# Shaping a minibinder for a MarR family regulator

The chemical problem at this site was a mixed surface: aromatic and aliphatic side chains lay among arginines and acidic residues, so a binder had to deal with grease and charge at close quarters. The target was a MarR family DNA-binding transcriptional regulator from the Terrabacteria group, and the binder was a three-helix miniprotein of 64 residues.

Target sequence: MTQQDPRTQQDPRMQQAPRMDSPLQQMRWIGWAQRKAAEEWVRERDLSQEQAFVLGYLQRSPGAIQRDIADITRTSAASVSSLLQGLERRGLVERRAEPGNARTKRVHATDAGVALIAGFEDAMIALDDELLAPLDPGERATLQALLQKVTAELPPPTR

Starting binder: MKLSEYKTPKEVIDAFLKSGGSEEAFAEFIKAYRDLLSDEDSGMTEEDKKEFLSIILFFQYFHF

Here is the predicted structure of the unmutated complex.
């Protein structure tokens, strides 16, 4: 039972192969964990990511017209109308005709809609603290400083 | 859109929310946030920081 384990025999070229040992691969693993947690957070609330985004936008820009929502979601007017219909059926948004122009509707997140997406930021911050729990405050400060050096010359993130 | 034309946290936030939310506008929004954060004279409050982070997180995780 103590026979050779093929994994203990070193191939010199294997020292060049493991990407999972690199800091950048470990950072990608952390990013995956964060994104999966955000996906789960909306799934637990029976929201698509677009629905959650629109609720968050409306919380910050109450009374937006459908064109504003189509612009910021980068979708068609038909897609926005369908998305808003779904949210309205759940009582998460309401649409109000603009006085003197029945074709223009202003969209508001309801108290229920705002409450449903409340705490997303706190949840992601709590996840970050959980992920960094093995590090003491000095180690966290060192990590932040090193990452600031690495990111200093990078263009701002997009997807 | 040119977020560098805006000088206060609230102006930057308002301009971004009216921008149509392109990837370019978001990149400029993040750059403006970093610039304001490093500028002690910017008038950046803790409430402003929270609002920036809230917008960044929603766009990062749910839009892009």
């Amino acid at each position: 039972m103590t026979q050779q384990d093929p994994r203990t025999q070193q191939d010199p070229r294997m020292q060049q192969a493991p990407r999972m040992d690199s800091p950048l691969q470990q950072m990608r693993w952390i990013g995956w964990a964060q994104r999966k947690a955000a996906e789960e957070w909306v799934r637990e609330r029976d929201l698509s990511q677009e629905q959650a985004f629109v609720l968050g936008y409306l919380q910050r820009s109450p009374g937006a017209i459908q064109r504003d929502i189509a612009d910021i979601t980068r979708t068609s007017a038909a897609s926005v109308s369908s998305l808003l219909q779904g949210l309205e059926r759940r009582g998460l948004v309401e649409r109000r005709a603009e006085p003197g122009n029945a074709r223009t509707k202003r969209v508001h997140a309801t108290d229920a809609g705002v409450a449903l997406i409340a705490g997303f930021e706190d949840a992601m911050i709590a996840l970050d603290d959980e992920l960094l729990a093995p590090l003491d405050p000095g180690e966290r400060a060192t990590l932040q400083a090193l990452l600031q050096k690495v990111t200093a010359e990078l263009p701002p993130p997009t997807r | 859109m040119k977020l560098s034309e805006y000088k206060t946290p609230k102006e930057v936030i308002d301009a971004f929310l009216k921008s149509g939310g392109s990837e370019e506008a978001f990149a400029e929004f993040i750059k403006a946030y970093r610039d304001l954060l490093s500028d002690e004279d910017s008038g950046m409050t803790e409430e402003d920081k929270k609002e920036f982070l809230s917008i960044i997180l929603f766009f990062q995780y749910f839009h892009f």

Every structure and binding outcome here came from prediction, and none was measured.

At the start, the binder's third helix laid Phe58, Phe59, Tyr61 and Phe62 against the target surface around Phe53 and Phe120. Its first helix reached target Tyr57 and Arg60, and its second met the target's C-terminal tail. Each trial altered the incumbent, meaning the best design up to that point.

## 1. Phe62→Tyr

With Phe62→Tyr in the third helix, computed binding went down. The phenylalanine had nestled among target Ala38, Val42, Gln49, Ala52, Phe53 and Phe120, whereas the variant could not be placed reliably. Tyrosine adds only a hydroxyl, so this largely nonpolar pocket probably lacked the room or a hydrogen-bond partner for it.

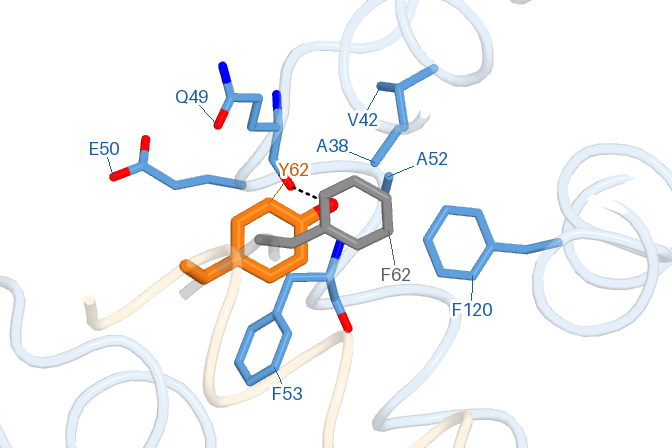
Phe62→Tyr with target Ala38, Val42, Gln49, Phe53 and Phe120, showing the old side chain in gray, the new in orange and the target's residues in blue. Each close-up shows one of several predicted models, with close polar atoms joined by dashes; the discussion ignores those that don't recur across predictions.

## 2. Phe62→Leu

Phe62→Leu left computed binding about level. Leucine still touched target Gln49, Ala52, Phe53 and Phe120 but fell short of Ala38 and Val42, and binder Tyr61 parted from target Phe120 and Met124. A smaller hydrophobe apparently sufficed, but it offered no advantage, so phenylalanine stayed.

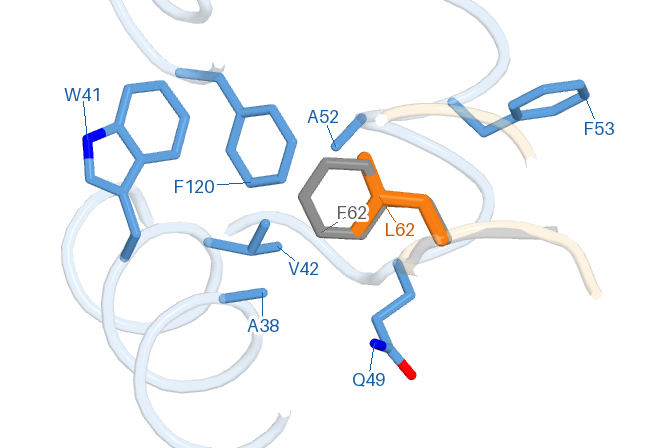
Phe62→Leu among target Ala38, Val42, Ala52, Phe53 and Phe120.

## 3. Gly21→Ile

After Gly21→Ile, in the loop between the first two helices, computed binding hardly moved. Glycine had only grazed target Ile72 and Arg74, while isoleucine rested against Tyr57 and Ile72. Binder Phe59 lost its own contact with target Ile72, so one contact may simply have replaced another. The mutation was not kept.

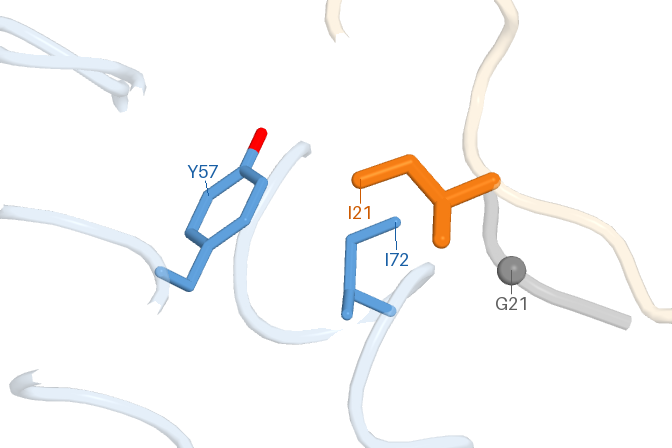
Gly21→Ile beside target Tyr57 and Ile72.

## 4. Phe26→Met

Phe26→Met in the second helix made no real difference to computed binding and was dropped. The ring had brushed target Pro157, and methionine skimmed Pro157, Thr158 and Arg159. Gains elsewhere, including a salt bridge from binder Glu23 to target Arg74, may have offset packing lost by binder Ile55, Phe62 and His63.

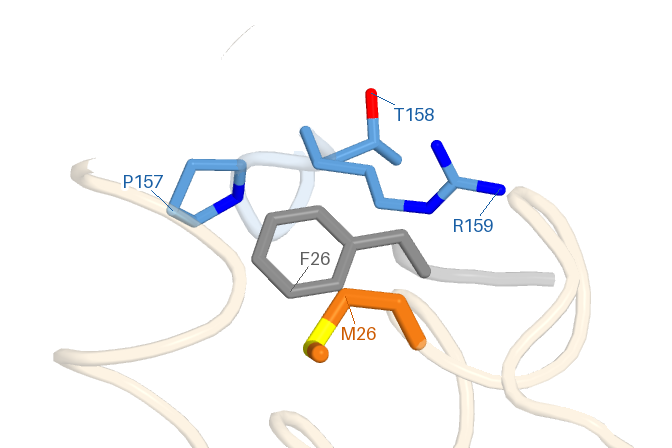
Phe26→Met near target Pro157, Thr158 and Arg159.

## 5. Ser54→Ala

Ser54→Ala in the third helix sent computed binding up, and the variant became the incumbent. Serine had hydrogen-bonded to target Arg60 and leaned on Glu121, and alanine kept only the Glu121 contact. A hydrogen bond can be worth little when water competes for it, and alanine's stronger preference for helices plausibly outweighed the loss.

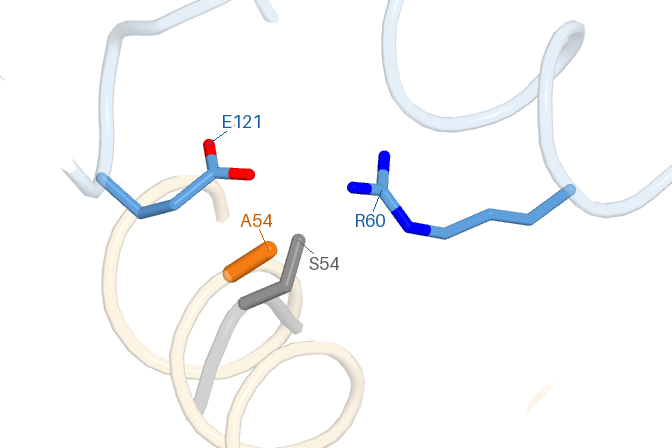
Ser54→Ala with target Arg60 and Glu121.

## 6. Gly20→Ile

Following Gly20→Ile, computed binding went down sharply, so the incumbent stood. This loop glycine had been in faint contact with target Asp71 and Ile72, and the variant gave no trustworthy bound structure. Glycine allows backbone angles that a β-branched residue resists, so loop strain was a possible cause, as was crowding.

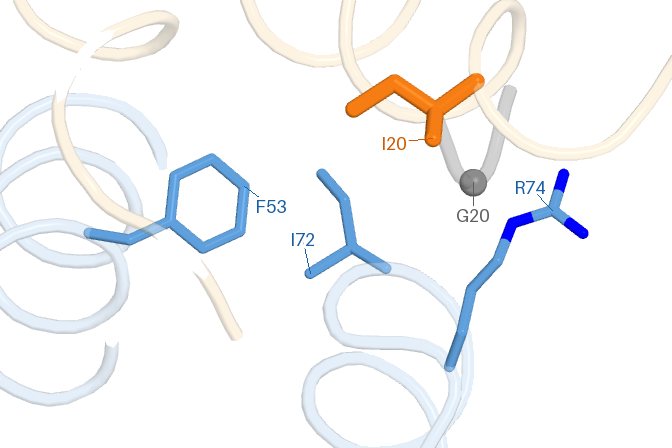
Gly20→Ile, with the variant laid onto the earlier design's pose, near target Phe53, Ile72 and Arg74.

## 7. Phe58→Met

Phe58→Met raised computed binding and was carried forward alongside Ala54. The ring, on the third helix, had contacted target Ala52, Gly56, Ile117 and Phe120, while methionine lay against Phe53 and Gly56. Binder Ile30 picked up target Pro156, and binder Phe62 let go of target Ala38. The flexible side chain may have fitted the surface over target Gly56 with less strain, though the contacts alone did not explain the gain.

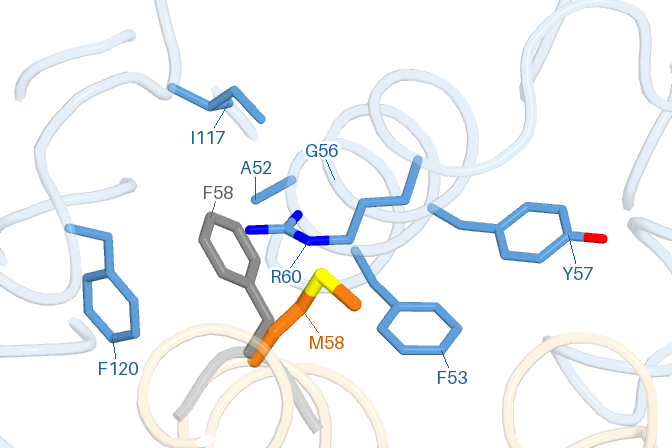
Phe58→Met amid target Ala52, Phe53, Gly56, Ile117 and Phe120.

## 8. Leu17→His and Phe59→Met

Together, Leu17→His and Phe59→Met drove computed binding far down. In the first helix, histidine touched target Arg60 as leucine had. In the third, methionine kept target Phe53 but exchanged Ile72 for Arg159. Binder His63 also lost its hold on target Phe53, Thr73 and the Ile72 backbone, although binder Glu23 gained a salt bridge to target Arg74. Loosening around target Ile72 may have been the cost, but neither mutation was tested alone. Both were discarded.

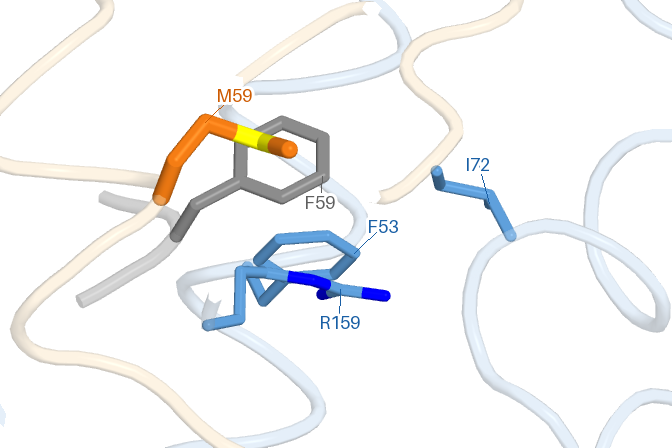
Phe59→Met with target Phe53, Ile72 and Arg159.

## 9. Leu53→Tyr, Ala54→Asp and Phe64→Gln

When Leu53→Tyr, Ala54→Asp and Phe64→Gln were combined, computed binding fell steeply, and none was retained. Binder Leu53 had rested on target Ile125 and binder Ala54 on target Glu121, while the binder's last residue had no consistent partner. The variant's placement was too uncertain to interpret. Repulsion between the new aspartate and target Glu121 was a reasonable suspect, but the effects could not be separated.

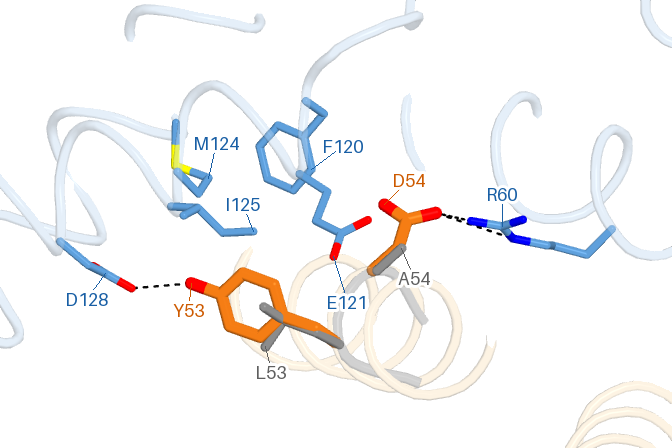
Leu53→Tyr and Ala54→Asp near target Arg60, Glu121, Met124 and Ile125.

## 10. Gln60→Glu

Under Gln60→Glu, computed binding held steady, and the incumbent was unchanged. This third-helix glutamine had only just reached target Arg35, and glutamate made no lasting contact. Putting an acid in the vicinity of an arginine was evidently not enough to form a salt bridge.

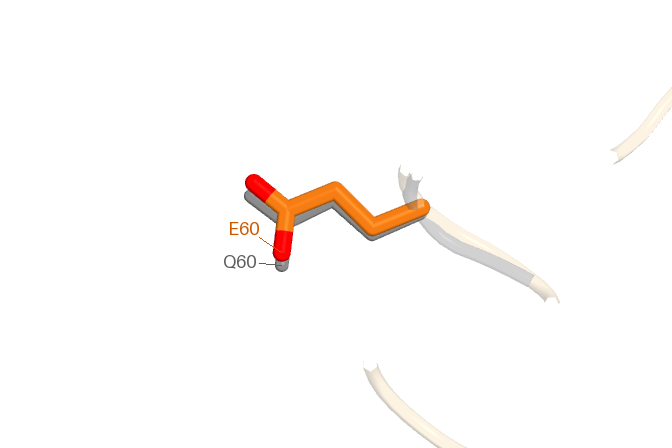
Gln60→Glu, with no target residue close enough to be drawn.

## 11. Phe64→Glu

Phe64→Glu gave much the same computed binding and was not adopted. The terminal phenylalanine had lacked a stable contact, and glutamate merely grazed target Gln49, which gained a hydrogen bond from the backbone of binder Tyr61. Tolerance of so drastic a swap suggested that this side chain contributed little.

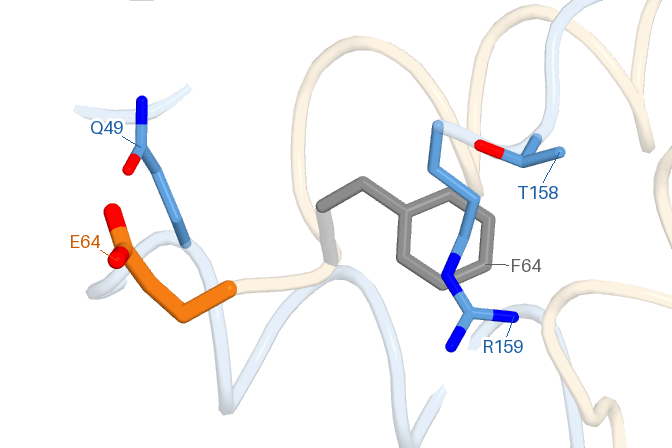
Phe64→Glu with target Gln49, Thr158 and Arg159.

## 12. Phe59→Val and Tyr61→Arg

Pairing Phe59→Val with Tyr61→Arg brought computed binding down. Valine gave up target Phe53 and Ile72 for Arg159. Tyrosine had spanned target Gln34, Arg35, Ala38, Phe120 and Met124, whereas arginine kept Gln34 and Phe120 and formed a salt bridge with Asp128. Binder His63 lost its hydrogen bond to target Ile72. New polar contacts apparently could not repay the lost aromatic packing, though either mutation could have been responsible. The incumbent remained.

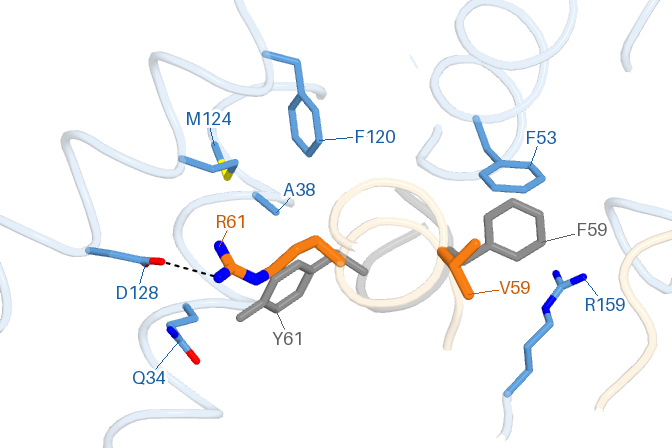
Tyr61→Arg and Phe59→Val among target Gln34, Phe53, Phe120, Asp128 and Arg159.

## 13. Phe62→Glu

Phe62→Glu caused a large drop in computed binding and was rejected. In the incumbent, the ring sat among target Trp41, Val42, Gln49, Ala52, Phe53 and Phe120. Glutamate retained only target Phe53 and paired with Arg159, while binder Leu57 and Tyr61 also lost contacts. Burying a charge is expensive, which probably explained the rearrangement and fitted the earlier tolerance of leucine but not tyrosine.

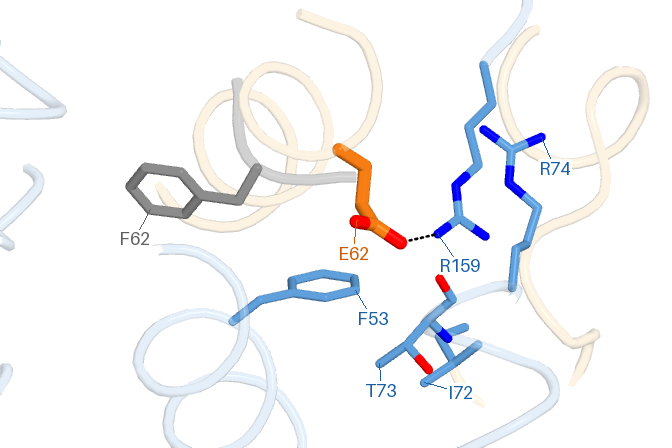
Phe62→Glu, with the old binder laid onto the new pose, near target Phe53, Ile72, Arg74 and Arg159.

## 14. Glu51→Lys, Ala54→Leu and Phe62→Gly

With Glu51→Lys, Ala54→Leu and Phe62→Gly, all in the third helix, computed binding went a long way down. No dependable complex emerged, and the set was abandoned. Lysine reversed a charge that had paired with target Arg60, leucine added bulk beside target Glu121, and glycine removed the pocket-filling ring while probably weakening the helix. Any of these could have contributed.

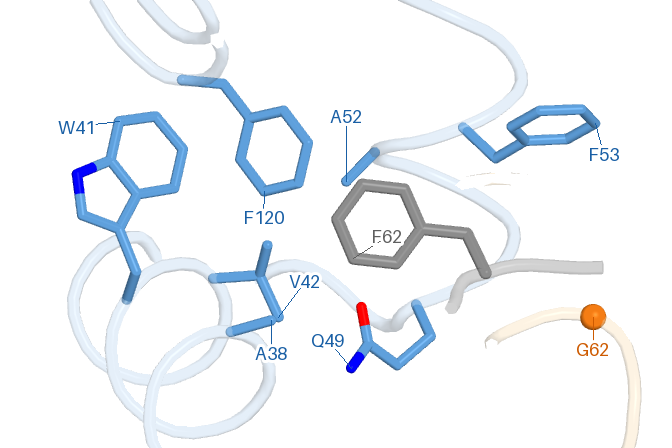
Phe62→Gly with target Trp41, Val42, Gln49, Phe53 and Phe120.

## 15. Lys50→Arg and His63→Leu

With Lys50→Arg and His63→Leu, also in the third helix, computed binding went up, and both entered the incumbent. Arginine preserved lysine's salt bridge to target Asp122, though not its contact with Glu121 in this model. Leucine stayed against target Phe53 and Thr73, giving up histidine's contact with Arg74 and its hydrogen bond to the Ile72 backbone. The backbone of binder Gly21 gained a hydrogen bond to target Arg74. A nonpolar side chain may have suited target Phe53 better, but the credit belonged to the pair.

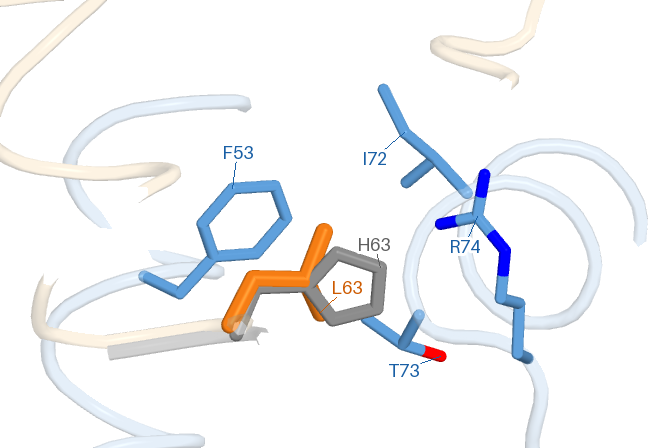
His63→Leu beside target Phe53, Ile72, Thr73 and Arg74.

## 16. Leu53→Gln

Leu53→Gln lowered computed binding, so leucine stayed. It had sat against target Ile125, which glutamine scarcely reached. Binder Glu51 also lost packing against target Arg60, as did binder Leu57 against target Phe120. This small hydrophobic contact seemed to help seat the surrounding stretch of the third helix.

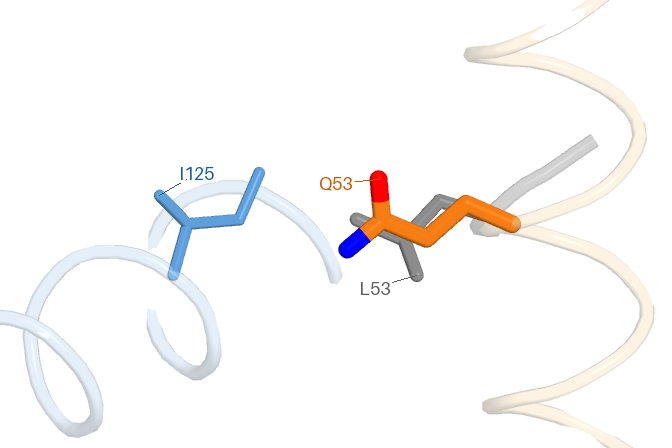
Leu53→Gln next to target Ile125.

## 17. Glu23→Ile

Glu23→Ile in the second helix left computed binding essentially flat and was passed over. Glutamate had formed a salt bridge with target Arg159, whereas isoleucine lay along Thr158 and Arg159. The hydrogen bond from binder Gly21 to target Arg74 disappeared. Packing on the tail appeared to be worth about as much as the polar contacts it replaced.

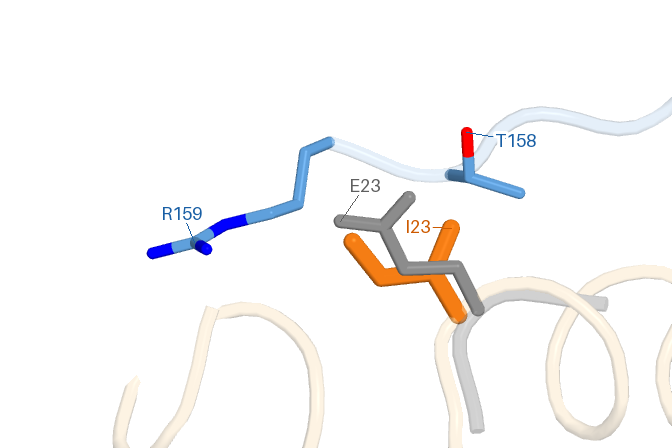
Glu23→Ile alongside target Thr158 and Arg159.

## 18. Ser22→Glu and Phe62→Leu

Ser22→Glu and Phe62→Leu together produced no clear shift in computed binding, and neither was kept. The loop residue only brushed target Arg74, before and after. Leucine held target Ala52, Phe53 and Phe120 but not Trp41, Val42 or Gln49. Binder Leu57 lost some packing, while binder Leu17, Ala27 and Tyr61 gained hydrogen bonds. As in trial 2, leucine looked like an adequate occupant of the pocket.

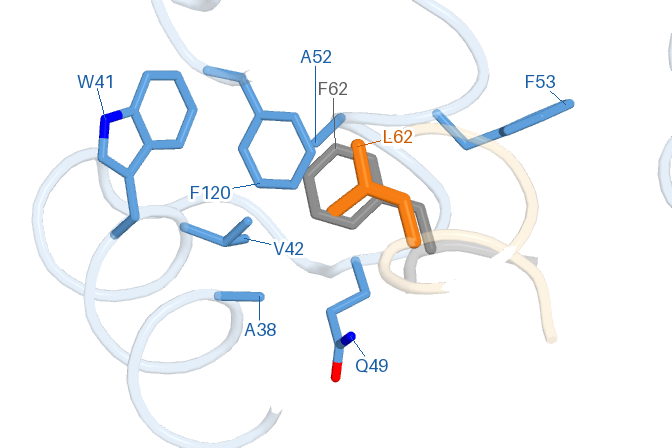
Phe62→Leu among target Trp41, Val42, Gln49, Ala52, Phe53 and Phe120.

## 19. Leu3→Ile, Glu23→Asp and Ser38→Ala

After Leu3→Ile, Glu23→Asp and Ser38→Ala, computed binding went up, and all three were kept. Binder positions 3, in the opening loop, and 38, in the second helix, had no persistent target contact in either form. The shorter acid at position 23 switched its salt bridge from target Arg159 to Arg74 and touched Thr158. Binder Phe26 settled on target Pro157, and binder Leu63 on target Arg159. Aspartate may have improved the fit at the tail, but the other mutations could have helped through the binder's fold.

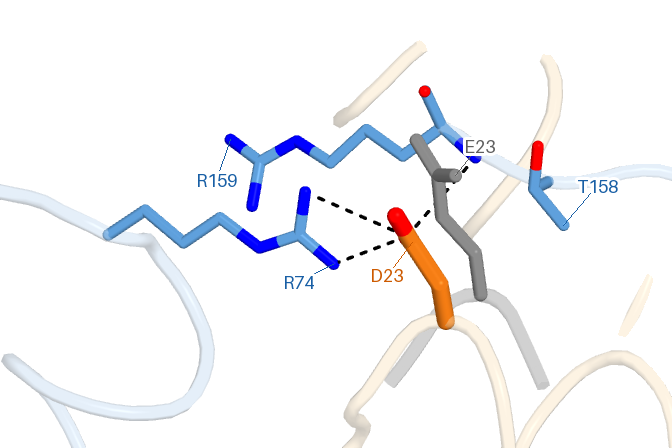
Glu23→Asp with target Arg74, Thr158 and Arg159.

## The best design and what this target wants

The design from trial 19 was the best overall, with a confidently modelled interface and computed binding far above the start. It carried Leu3→Ile, Glu23→Asp, Ser38→Ala, Lys50→Arg, Ser54→Ala, Phe58→Met and His63→Leu.

Final binder: MKISEYKTPKEVIDAFLKSGGSDEAFAEFIKAYRDLLADEDSGMTEEDKREFLAIILMFQYFLF

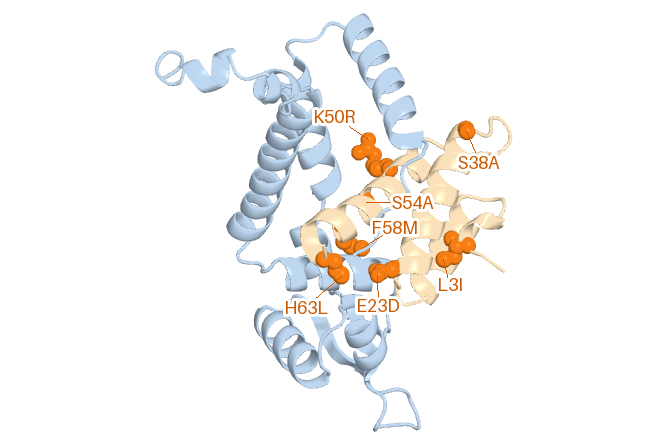
The whole final complex, with the target in pale blue, the binder in pale orange and side chains that differ from the start as orange spheres.

The predictions favored a hydrophobic face on the binder's third helix. Position 62 needed a sizeable nonpolar side chain, phenylalanine or leucine, against target Ala52, Phe53 and Phe120. Methionine at 58 and alanine at 54 each raised computed binding on their own, and leucine at 53 was preferred to glutamine beside target Ile125. Binder Leu57, Phe59, Tyr61 and Leu63 completed the face, although Leu57 was never varied and the others were changed only in combinations.

Around that face, the favored model matched charges: binder Arg50 with target Asp122, binder Glu51 with target Arg60, and binder Asp23 with target Arg74. None of these pairs was shown to be essential, and the single swaps at binder positions 21, 23, 26, 60 and 64 mattered little.

The predictions argued against a hydroxyl or an acid at binder position 62 and against isoleucine in place of Gly20. Less directly, they discouraged acid or bulk at 54 and removal of the rings at 59 and 61. Above all, they favored keeping the nonpolar face intact over trading its packing for new salt bridges.